How do you hold on to a surface where exposed backbone and small nonpolar patches lie among charged side chains? That is the problem at this site on the archaeal UPF0146 protein Mhar_2377. Its helices offer leucines flanked by charges, one loop presents a proline, and another presents glycines, with no side chains to grasp.

Here is the target: MPPIRGGEDLARFILARYSGKVVEVGIGAAPEVALLLVPQREVVATDKVGRALGGMAIVGDDIFSPSLDLYRGASLIYSIRPPLEIQLAMGRLAKKVGAEVMVRPLGDEIASIPGFRRTLVNSGEAWFYLFTPSPGGSAPSPPP

We start from this helical, 74-residue minibinder: NYKKEVKEEFKKIHKKIEELMIIAKETGNRPLLKFAIRQYRWAKFYKKKGMLEELKVIMKNLNKVAKFIKEQMQ

A model of the two together, with the target as the first chain:
């Protein structure tokens, strides 16, 4: 897949908001955002099959039966263009470890994740959804 | 000559890595230092195996990182 538009701005947003460990889920062959993060954060890049990509270690992990140690201590779990089932699995994992979730979807395919408030963010050329913990699990209706 | 191209690409990579390590030390950026060391280890591996295209990818990535880091320092 081609690089997303606004990958540098996505990286800047992550660096501005998160000071701790960051995990990318389903990195595939598109390491452009993680590449910009690894020189400034502890980054764990995961996919279902582990490998080296451009001098970056990609850890093999099944998000539906994850190795929790990979995600423990993460401030953010993020994914670029994940299918809905991956987004939901990310949410379950983020609840366990106390992380936020970020999704830059393919088109309009975006989940509602129980226990999280979903916010559309535009930052420079980047756009994505940020999922932050919400007591009760639903966003209030917007006011008139 | 392919062997010569591999050696020349590695020399470019080594110089860029030294630049990044200087920046990392000057700014106390330990993740950048770790990144540079990791790239050097992979570059040595690719040089030993004669993998020119992989070396070119490392060089491209180093240039992207260097540009991004310098822009953050402004």
């Amino acid at each position: 897949m081609p690089p997303i538009r606004g990958g540098e701005d996505l990286a800047r947003f992550i660096l501005a908001r998160y000071s701790g460990k960051v995990v990318e889920v389903g990195i595939g062959a598109a390491p452009e955002v993680a590449l910009l993060l690894v020189p400034q954060r502890e980054v764990v890049a995961t996919d279902k099959v582990g490998r080296a990509l451009g001098g970056m270690a990609i850890v093999g992990d099944d998000i539906f039966s994850p190795s929790l140690d990979l995600y423990r201590g993460a401030s953010l779990i993020y994914s670029i263009r994940p299918p809905l089932e991956i987004q939901l699995a990310m949410g379950r994992l983020a609840k366990k470890v106390g992380a936020e979730v970020m999704v830059r979807p393919l088109g309009d395919e975006i989940a509602s994740i129980p226990g999280f408030r979903r916010t559309l963010v535009n930052s420079g050329e980047a756009w994505f959804y940020l999922f932050t913990p919400s007591p009760g699990g639903s966003a209030p209706s917007p006011p008139p | 000559n392919y062997k010569k191209e591999v050696k020349e690409e590695f020399k470019k990579i080594h110089k860029k890595i030294e630049e990044l390590m200087i920046i990392a030390k000057e700014t106390g950026n330990r993740p950048l230092l770790k990144f540079a060391i990791r790239q050097y280890r992979w570059a040595k591996f690719y040089k030993k195996k004669g993998m020119l295209e992989e070396l070119k990818v490392i060089m491209k990535n180093l240039n992207k990182v260097a540009k991004f880091i310098k822009e953050q320092m402004q």

All the structures and binding effects here are computed estimates, which experiments would have to confirm.

The binder's second helix reaches from target P39 to target G55, while its third lies against the target's helices. Substitutions always refer to the binder, and each round is compared with the working design, the best so far.

We begin with P to W at position 31, L to I at 32, R to M at 38 and F to Y at 68. The computed outcome is strongly negative for binding. Binder P31 and L32 originally cover target P39, and binder F68 sits against target L15 and L36. A hydroxyl may be unwelcome beside those leucines, but the variant cannot be placed reliably, so that is conjecture.

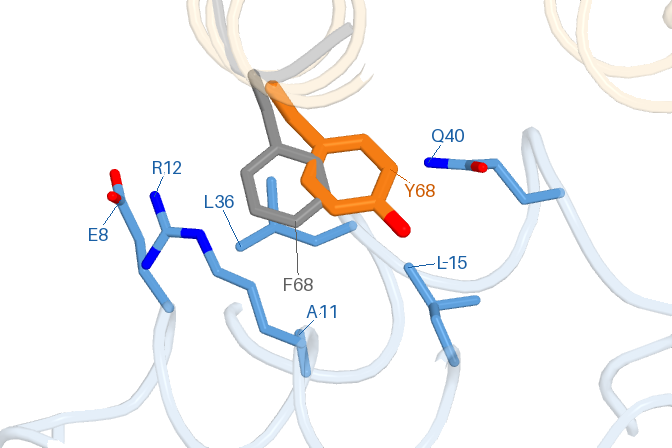
F to Y at position 68, overlaid on the earlier pose near target R12, L15 and L36, with the old side chain gray, the new one orange and target residues blue. Only one of the repeated predictions is pictured each time, with dashes for its possible hydrogen bonds; only those that persist from model to model count as bonds in the text.

Round two tries L to Y at position 32, R to Y at 38, W to L at 42 and Y to N at 46. This variant is dropped, with weaker predicted binding. Binder W42 covers target A52 and G55, whereas leucine only grazes G55. A broad ring may suit that stretch better than a branched chain.

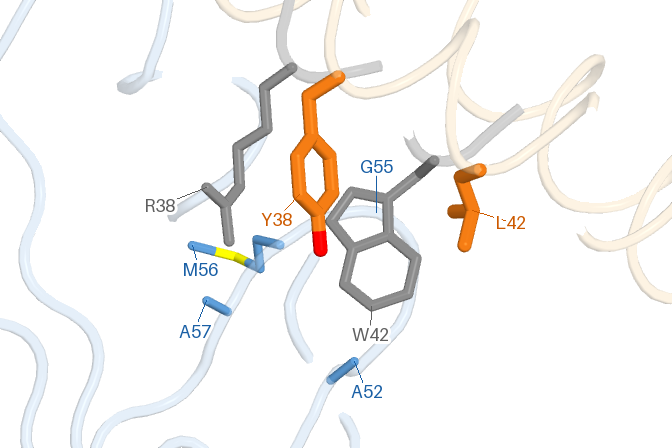
R to Y at position 38 and W to L at 42, beside target A52, G55 and M56.

Next come I to V at position 13, N to L at 61, I to V at 69 and E to K at 71. The modelled interface is much less stable. No dependable pose emerges, but leucine cannot reproduce the asparagine's hydrogen bond to the backbone of target G54, and lysine would put a positive charge where glutamate pairs with target R12.

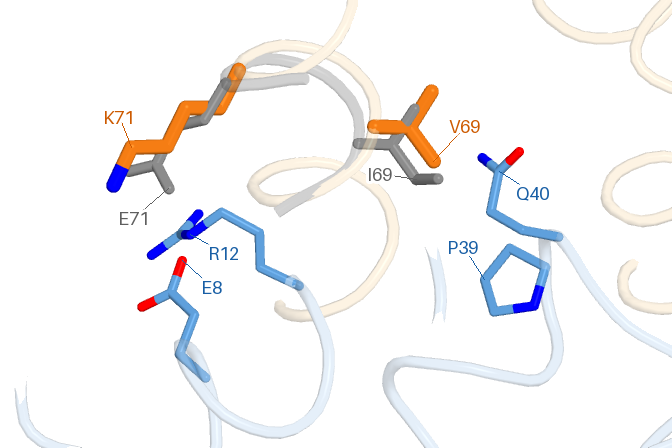
E to K at position 71 and I to V at 69, with target E8, R12, P39 and Q40.

Grafting N to V at position 29 and L to D at 32 onto the working design greatly loosens its predicted grip. Both original residues hydrogen-bond to the backbone of target P39. The new pose is uncertain, but losing an amide and pressing a charge against proline could each be costly.

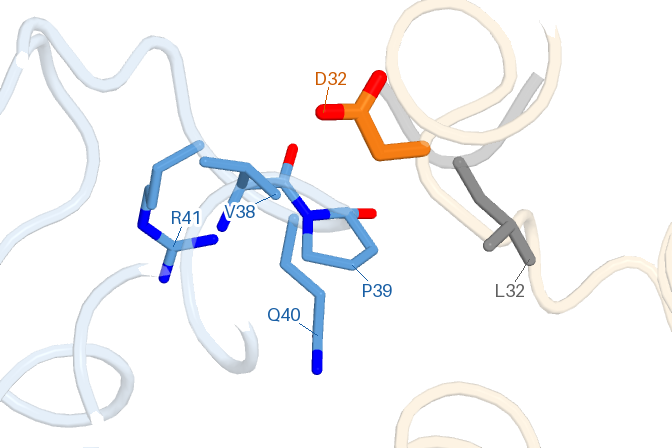
L to D at position 32, overlaid on the earlier pose near target P39 and Q40.

With P to R at position 31 and K to L at 70, predicted binding is far better, and this becomes the working design. Proline touches target P39 and Q40; arginine extends along target R41 and E42 as well, where the glutamate may welcome its charge. The gain comes despite lost hydrogen bonds from binder L32 and R38. Position 70 makes no lasting contact, so arginine is the likelier cause, though the two are not tested separately.

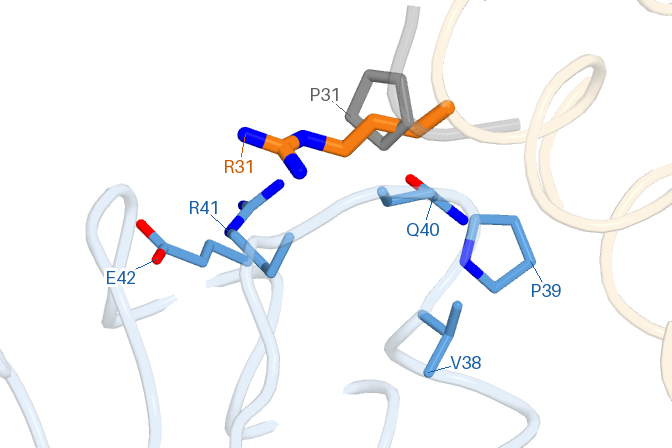
P to R at position 31, beside target P39, Q40, R41 and E42.

Round six brings R to E at position 31, R to K at 38, K to R at 64 and Q to S at 72. In the model, this looks like a much worse binder. Position 31 lets go of the loop, perhaps repelled by target E42. The binder also shifts, and its E71 loses the salt bridge to target R12.

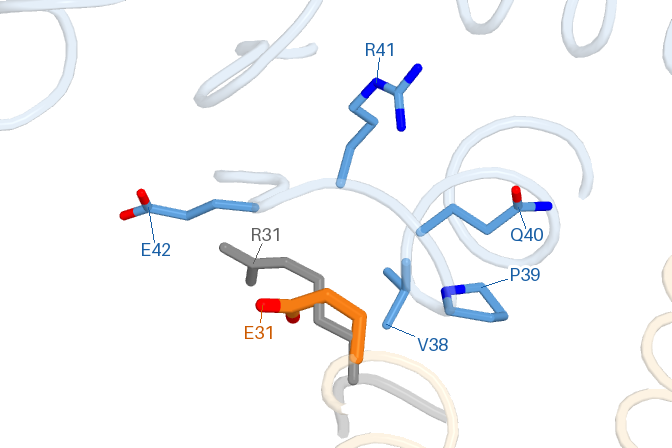
R to E at position 31, with target P39 through E42.

Now take R to W at position 31, I to Q at 58, F to A at 68 and E to W at 71. The computed effect on binding is negative. Binder W71 takes over the helical patch that F68 covered, but it cannot form a salt bridge, and binder W31 only brushes the target. Refilling one patch apparently does not repay the other losses.

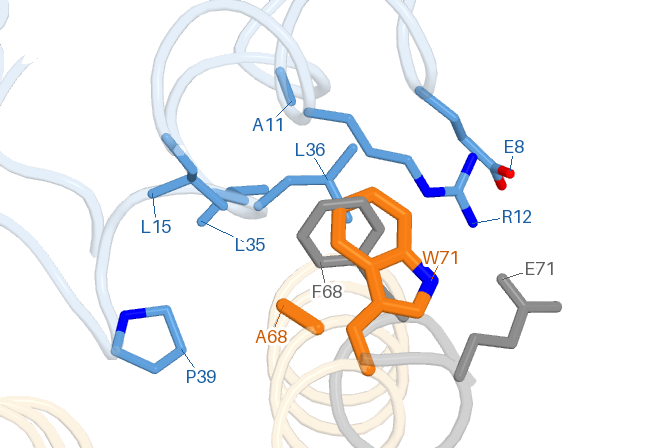
F to A at position 68 and E to W at 71, against target E8, R12, L15 and L36.

Round eight pairs N to F at position 29 with R to Q at 31. We drop it, as it is expected to bind far worse. Phenylalanine touches target Q40 but gives up the hydrogen bond to target P39, while glutamine reaches only target Q40 and R41.

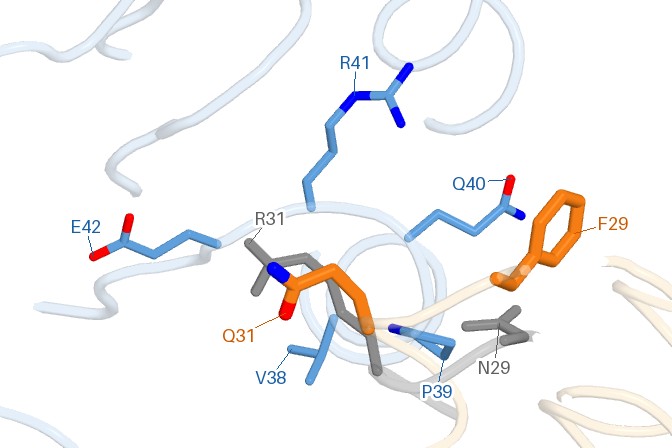
R to Q at position 31 and N to F at 29, near target P39, Q40 and R41.

After R to P at position 31, I to V at 69 and Q to A at 72, the interface is predicted to be much less stable. All three side chains near target Q40 shrink, which might leave that loop poorly covered, although there is no trustworthy pose to check.

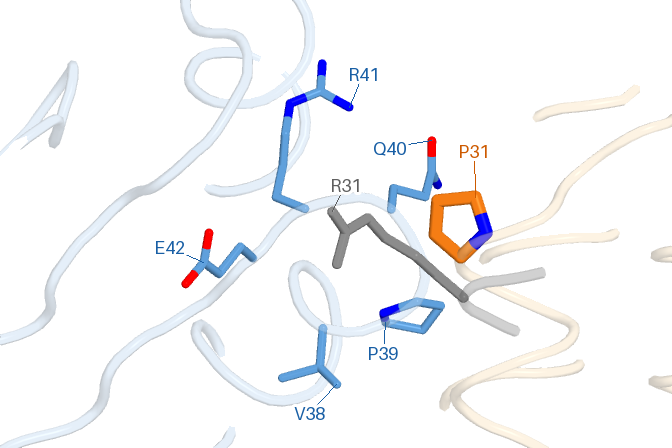
R to P at position 31, with target V38 through E42.

Putting L to F at position 32, K to S at 67, I to V at 69 and E to L at 71 into the working design loosens its modelled grip. Binder F32 and V69 both rest on target P39, so the proline stays covered. Binder L71, however, finds no stable partner, and the missing salt bridge to target R12 is a plausible cost.

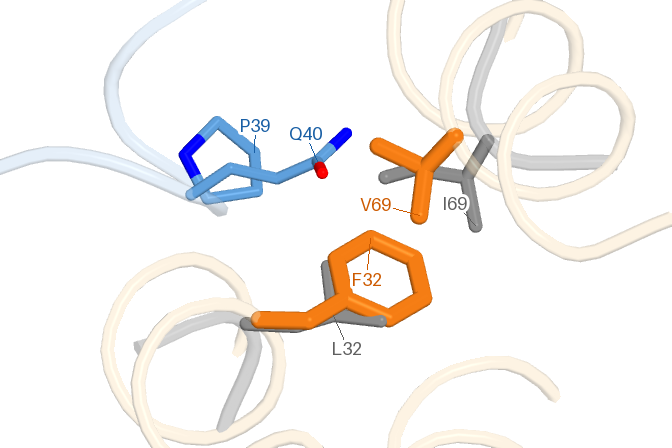
I to V at position 69 and L to F at 32, beside target P39 and Q40.

Round eleven makes the same substitution twice, Q to E at positions 39 and 72. Predicted binding is far worse than the working design's. Binder Q39 hydrogen-bonds to the backbone of target G55, and a carboxylate cannot donate a hydrogen bond as an amide can. That may matter, but the variant's placement is unresolved.

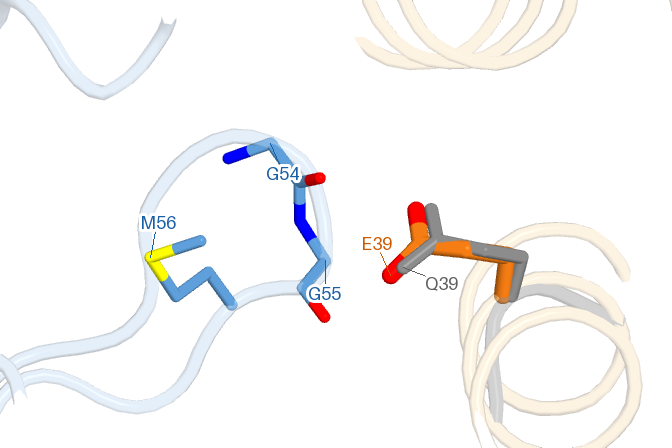
Q to E at position 39, overlaid on the earlier pose near target G54, G55 and M56.

Then we have R to D at position 31, Q to T at 39, W to Y at 42 and Q to M at 72. By computation, this looks like a far poorer binder. Tyrosine still covers target A52 and G55, but the hydrogen bonds from positions 39 and 42 to G55 disappear. Aspartate loses contact with target E42, as one might expect of a short side chain of like charge.

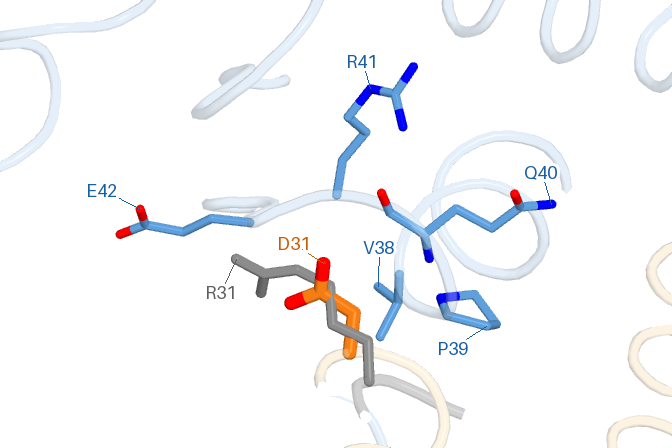
R to D at position 31, near target P39, Q40, R41 and E42.

Round thirteen combines K to R at position 25, R to P at 31 and R to K at 38. The calculated result is strongly negative for binding. Proline touches only target Q40, and hydrogen bonds regained elsewhere do not compensate. Since binder L70 is still present, this strengthens the case for arginine in round five.

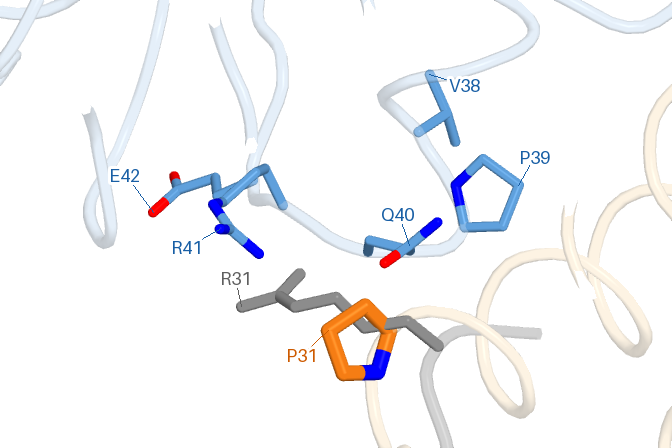
R to P at position 31, beside target Q40 and its neighbors.

Consider R to I at position 31, L to M at 32, V to I at 65 and E to V at 71. This one is dropped for weaker predicted binding. Binder I65 settles against target L35 and P39, but position 31 covers less of the loop and the salt bridge to target R12 is gone. The added nonpolar contact seems insufficient.

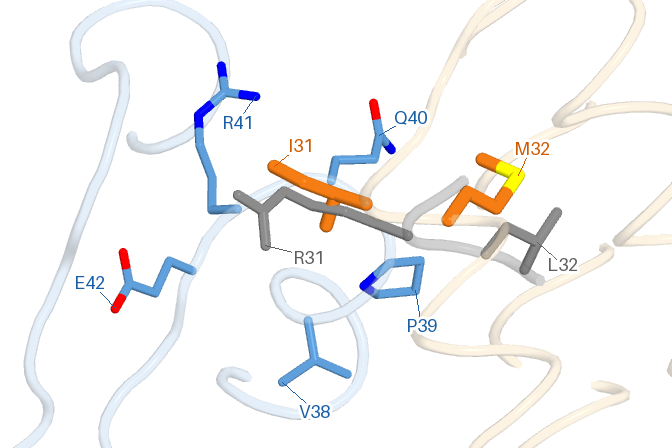
R to I at position 31 and L to M at 32, with target P39, Q40 and R41.

Round fifteen introduces Q to I at position 39, Y to F at 40, W to Y at 42 and Q to M at 72. The modelled interface is more stable, and all four carry forward. Isoleucine trades a hydrogen bond for packing against target G55, tyrosine adds target M56, and methionine lies against target L15 and Q40, which glutamine only skimmed. Position 40 stays out of contact. The same tyrosine and methionine appear in round twelve, so their company evidently matters, and no single substitution earns the credit.

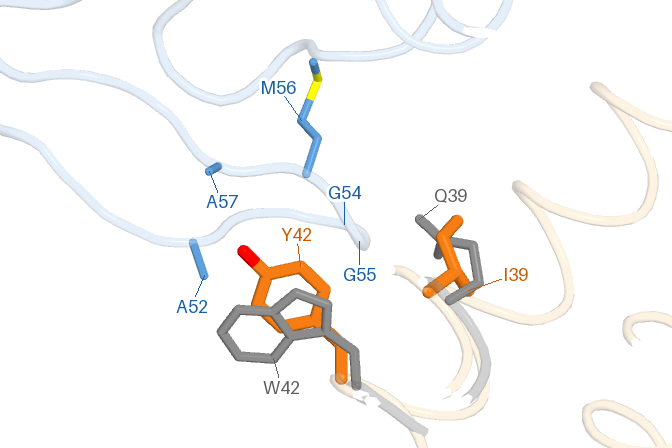
W to Y at position 42 and Q to I at 39, against target A52, G55 and M56.

Adding R to N at position 38, M to K at 51 and K to L at 64 improves the predicted grip, and all three join the working design. Binder N38 and K51 make no sustained contact. Where lysine hardly reached target E32 and L36, binder L64 nestles against both. Leucine meeting leucine is an attractive explanation, although it is not isolated here.

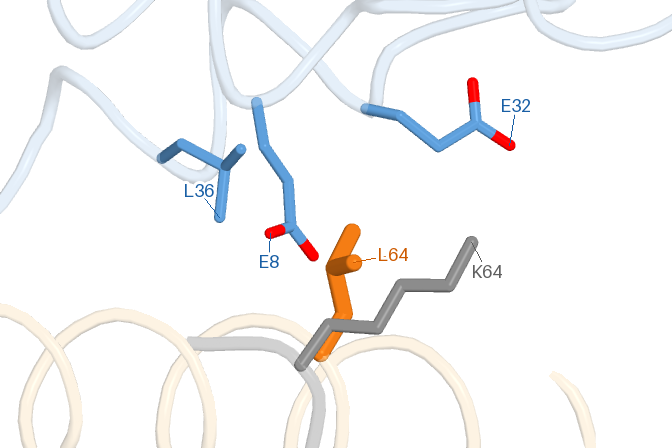
K to L at position 64, beside target E32 and L36.

With R to Q at position 31 and M to W at 72, computed binding falls far below the working design's. Glutamine gains a hydrogen bond to the backbone of target R41, and tryptophan gains one to target Q40. Yet position 31 loses target E42, and binder F68 loses target A11. Those losses may outweigh the new bonds.

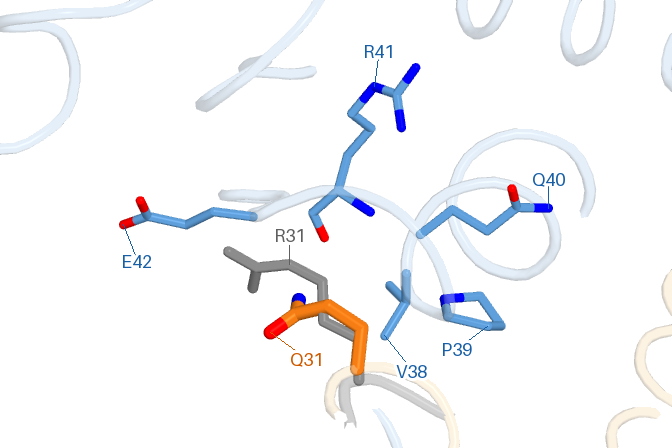
R to Q at position 31, with target P39, R41 and E42.

Round eighteen tests Y to V at position 42 and K to H at 67. In the prediction, it looks like a worse binder. Position 67 only grazes target E8 either way. Valine keeps target G55 but loses A52 and M56, again suggesting that this surface suits a ring.

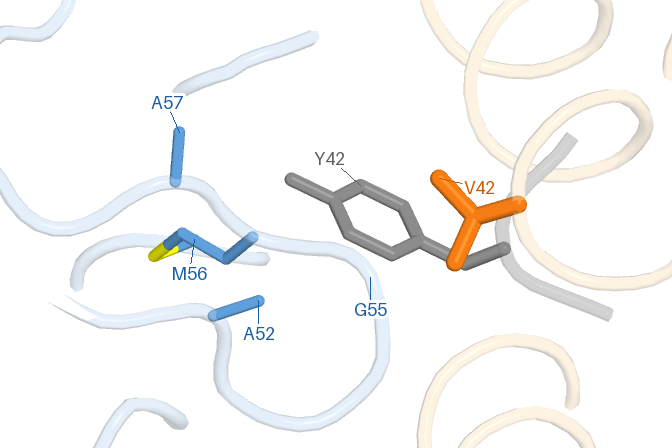
Y to V at position 42, near target A52, G55 and M56.

The best design overall therefore carries the substitutions of rounds five, fifteen and sixteen. Its interface is confidently modelled, and it is predicted to bind far better than the start.

Here is its sequence: NYKKEVKEEFKKIHKKIEELMIIAKETGNRRLLKFAINIFRYAKFYKKKGKLEELKVIMKNLNLVAKFILEMMQ

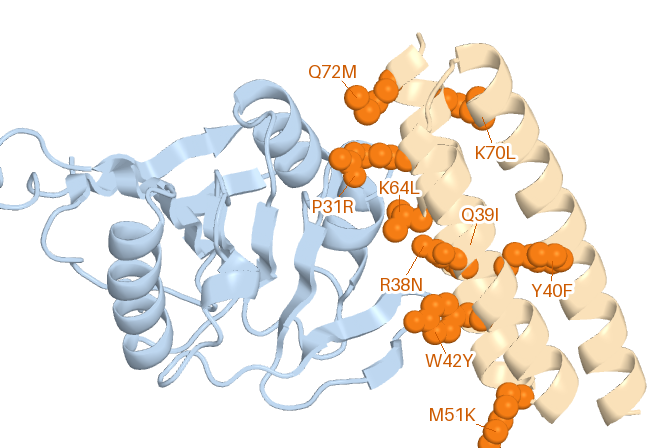
The whole final complex, with the target pale blue, the binder pale orange and side chains that differ from the start as orange spheres.

So what does this target want? Because substitutions always come in groups, each preference is an inference. At the target's proline loop, the predictions favor binder N29 for a backbone hydrogen bond, L32 and I69 for nonpolar cover, and above all a long, positive R31 that reaches target E42. At the glycine loop, they favor a ring at binder position 42, with I39 packing nearby and N61 bonding to backbone. Against the target's helices, they favor nonpolar binder L64, V65, F68 and M72, with binder E71 paired to target R12.

They disfavor replacing binder N29, R31 or E71, shrinking position 42 to an aliphatic side chain, and placing acids at positions 31, 32, 39 or 72. In these models, an extra contact is of little use when it comes at the price of one of those anchors.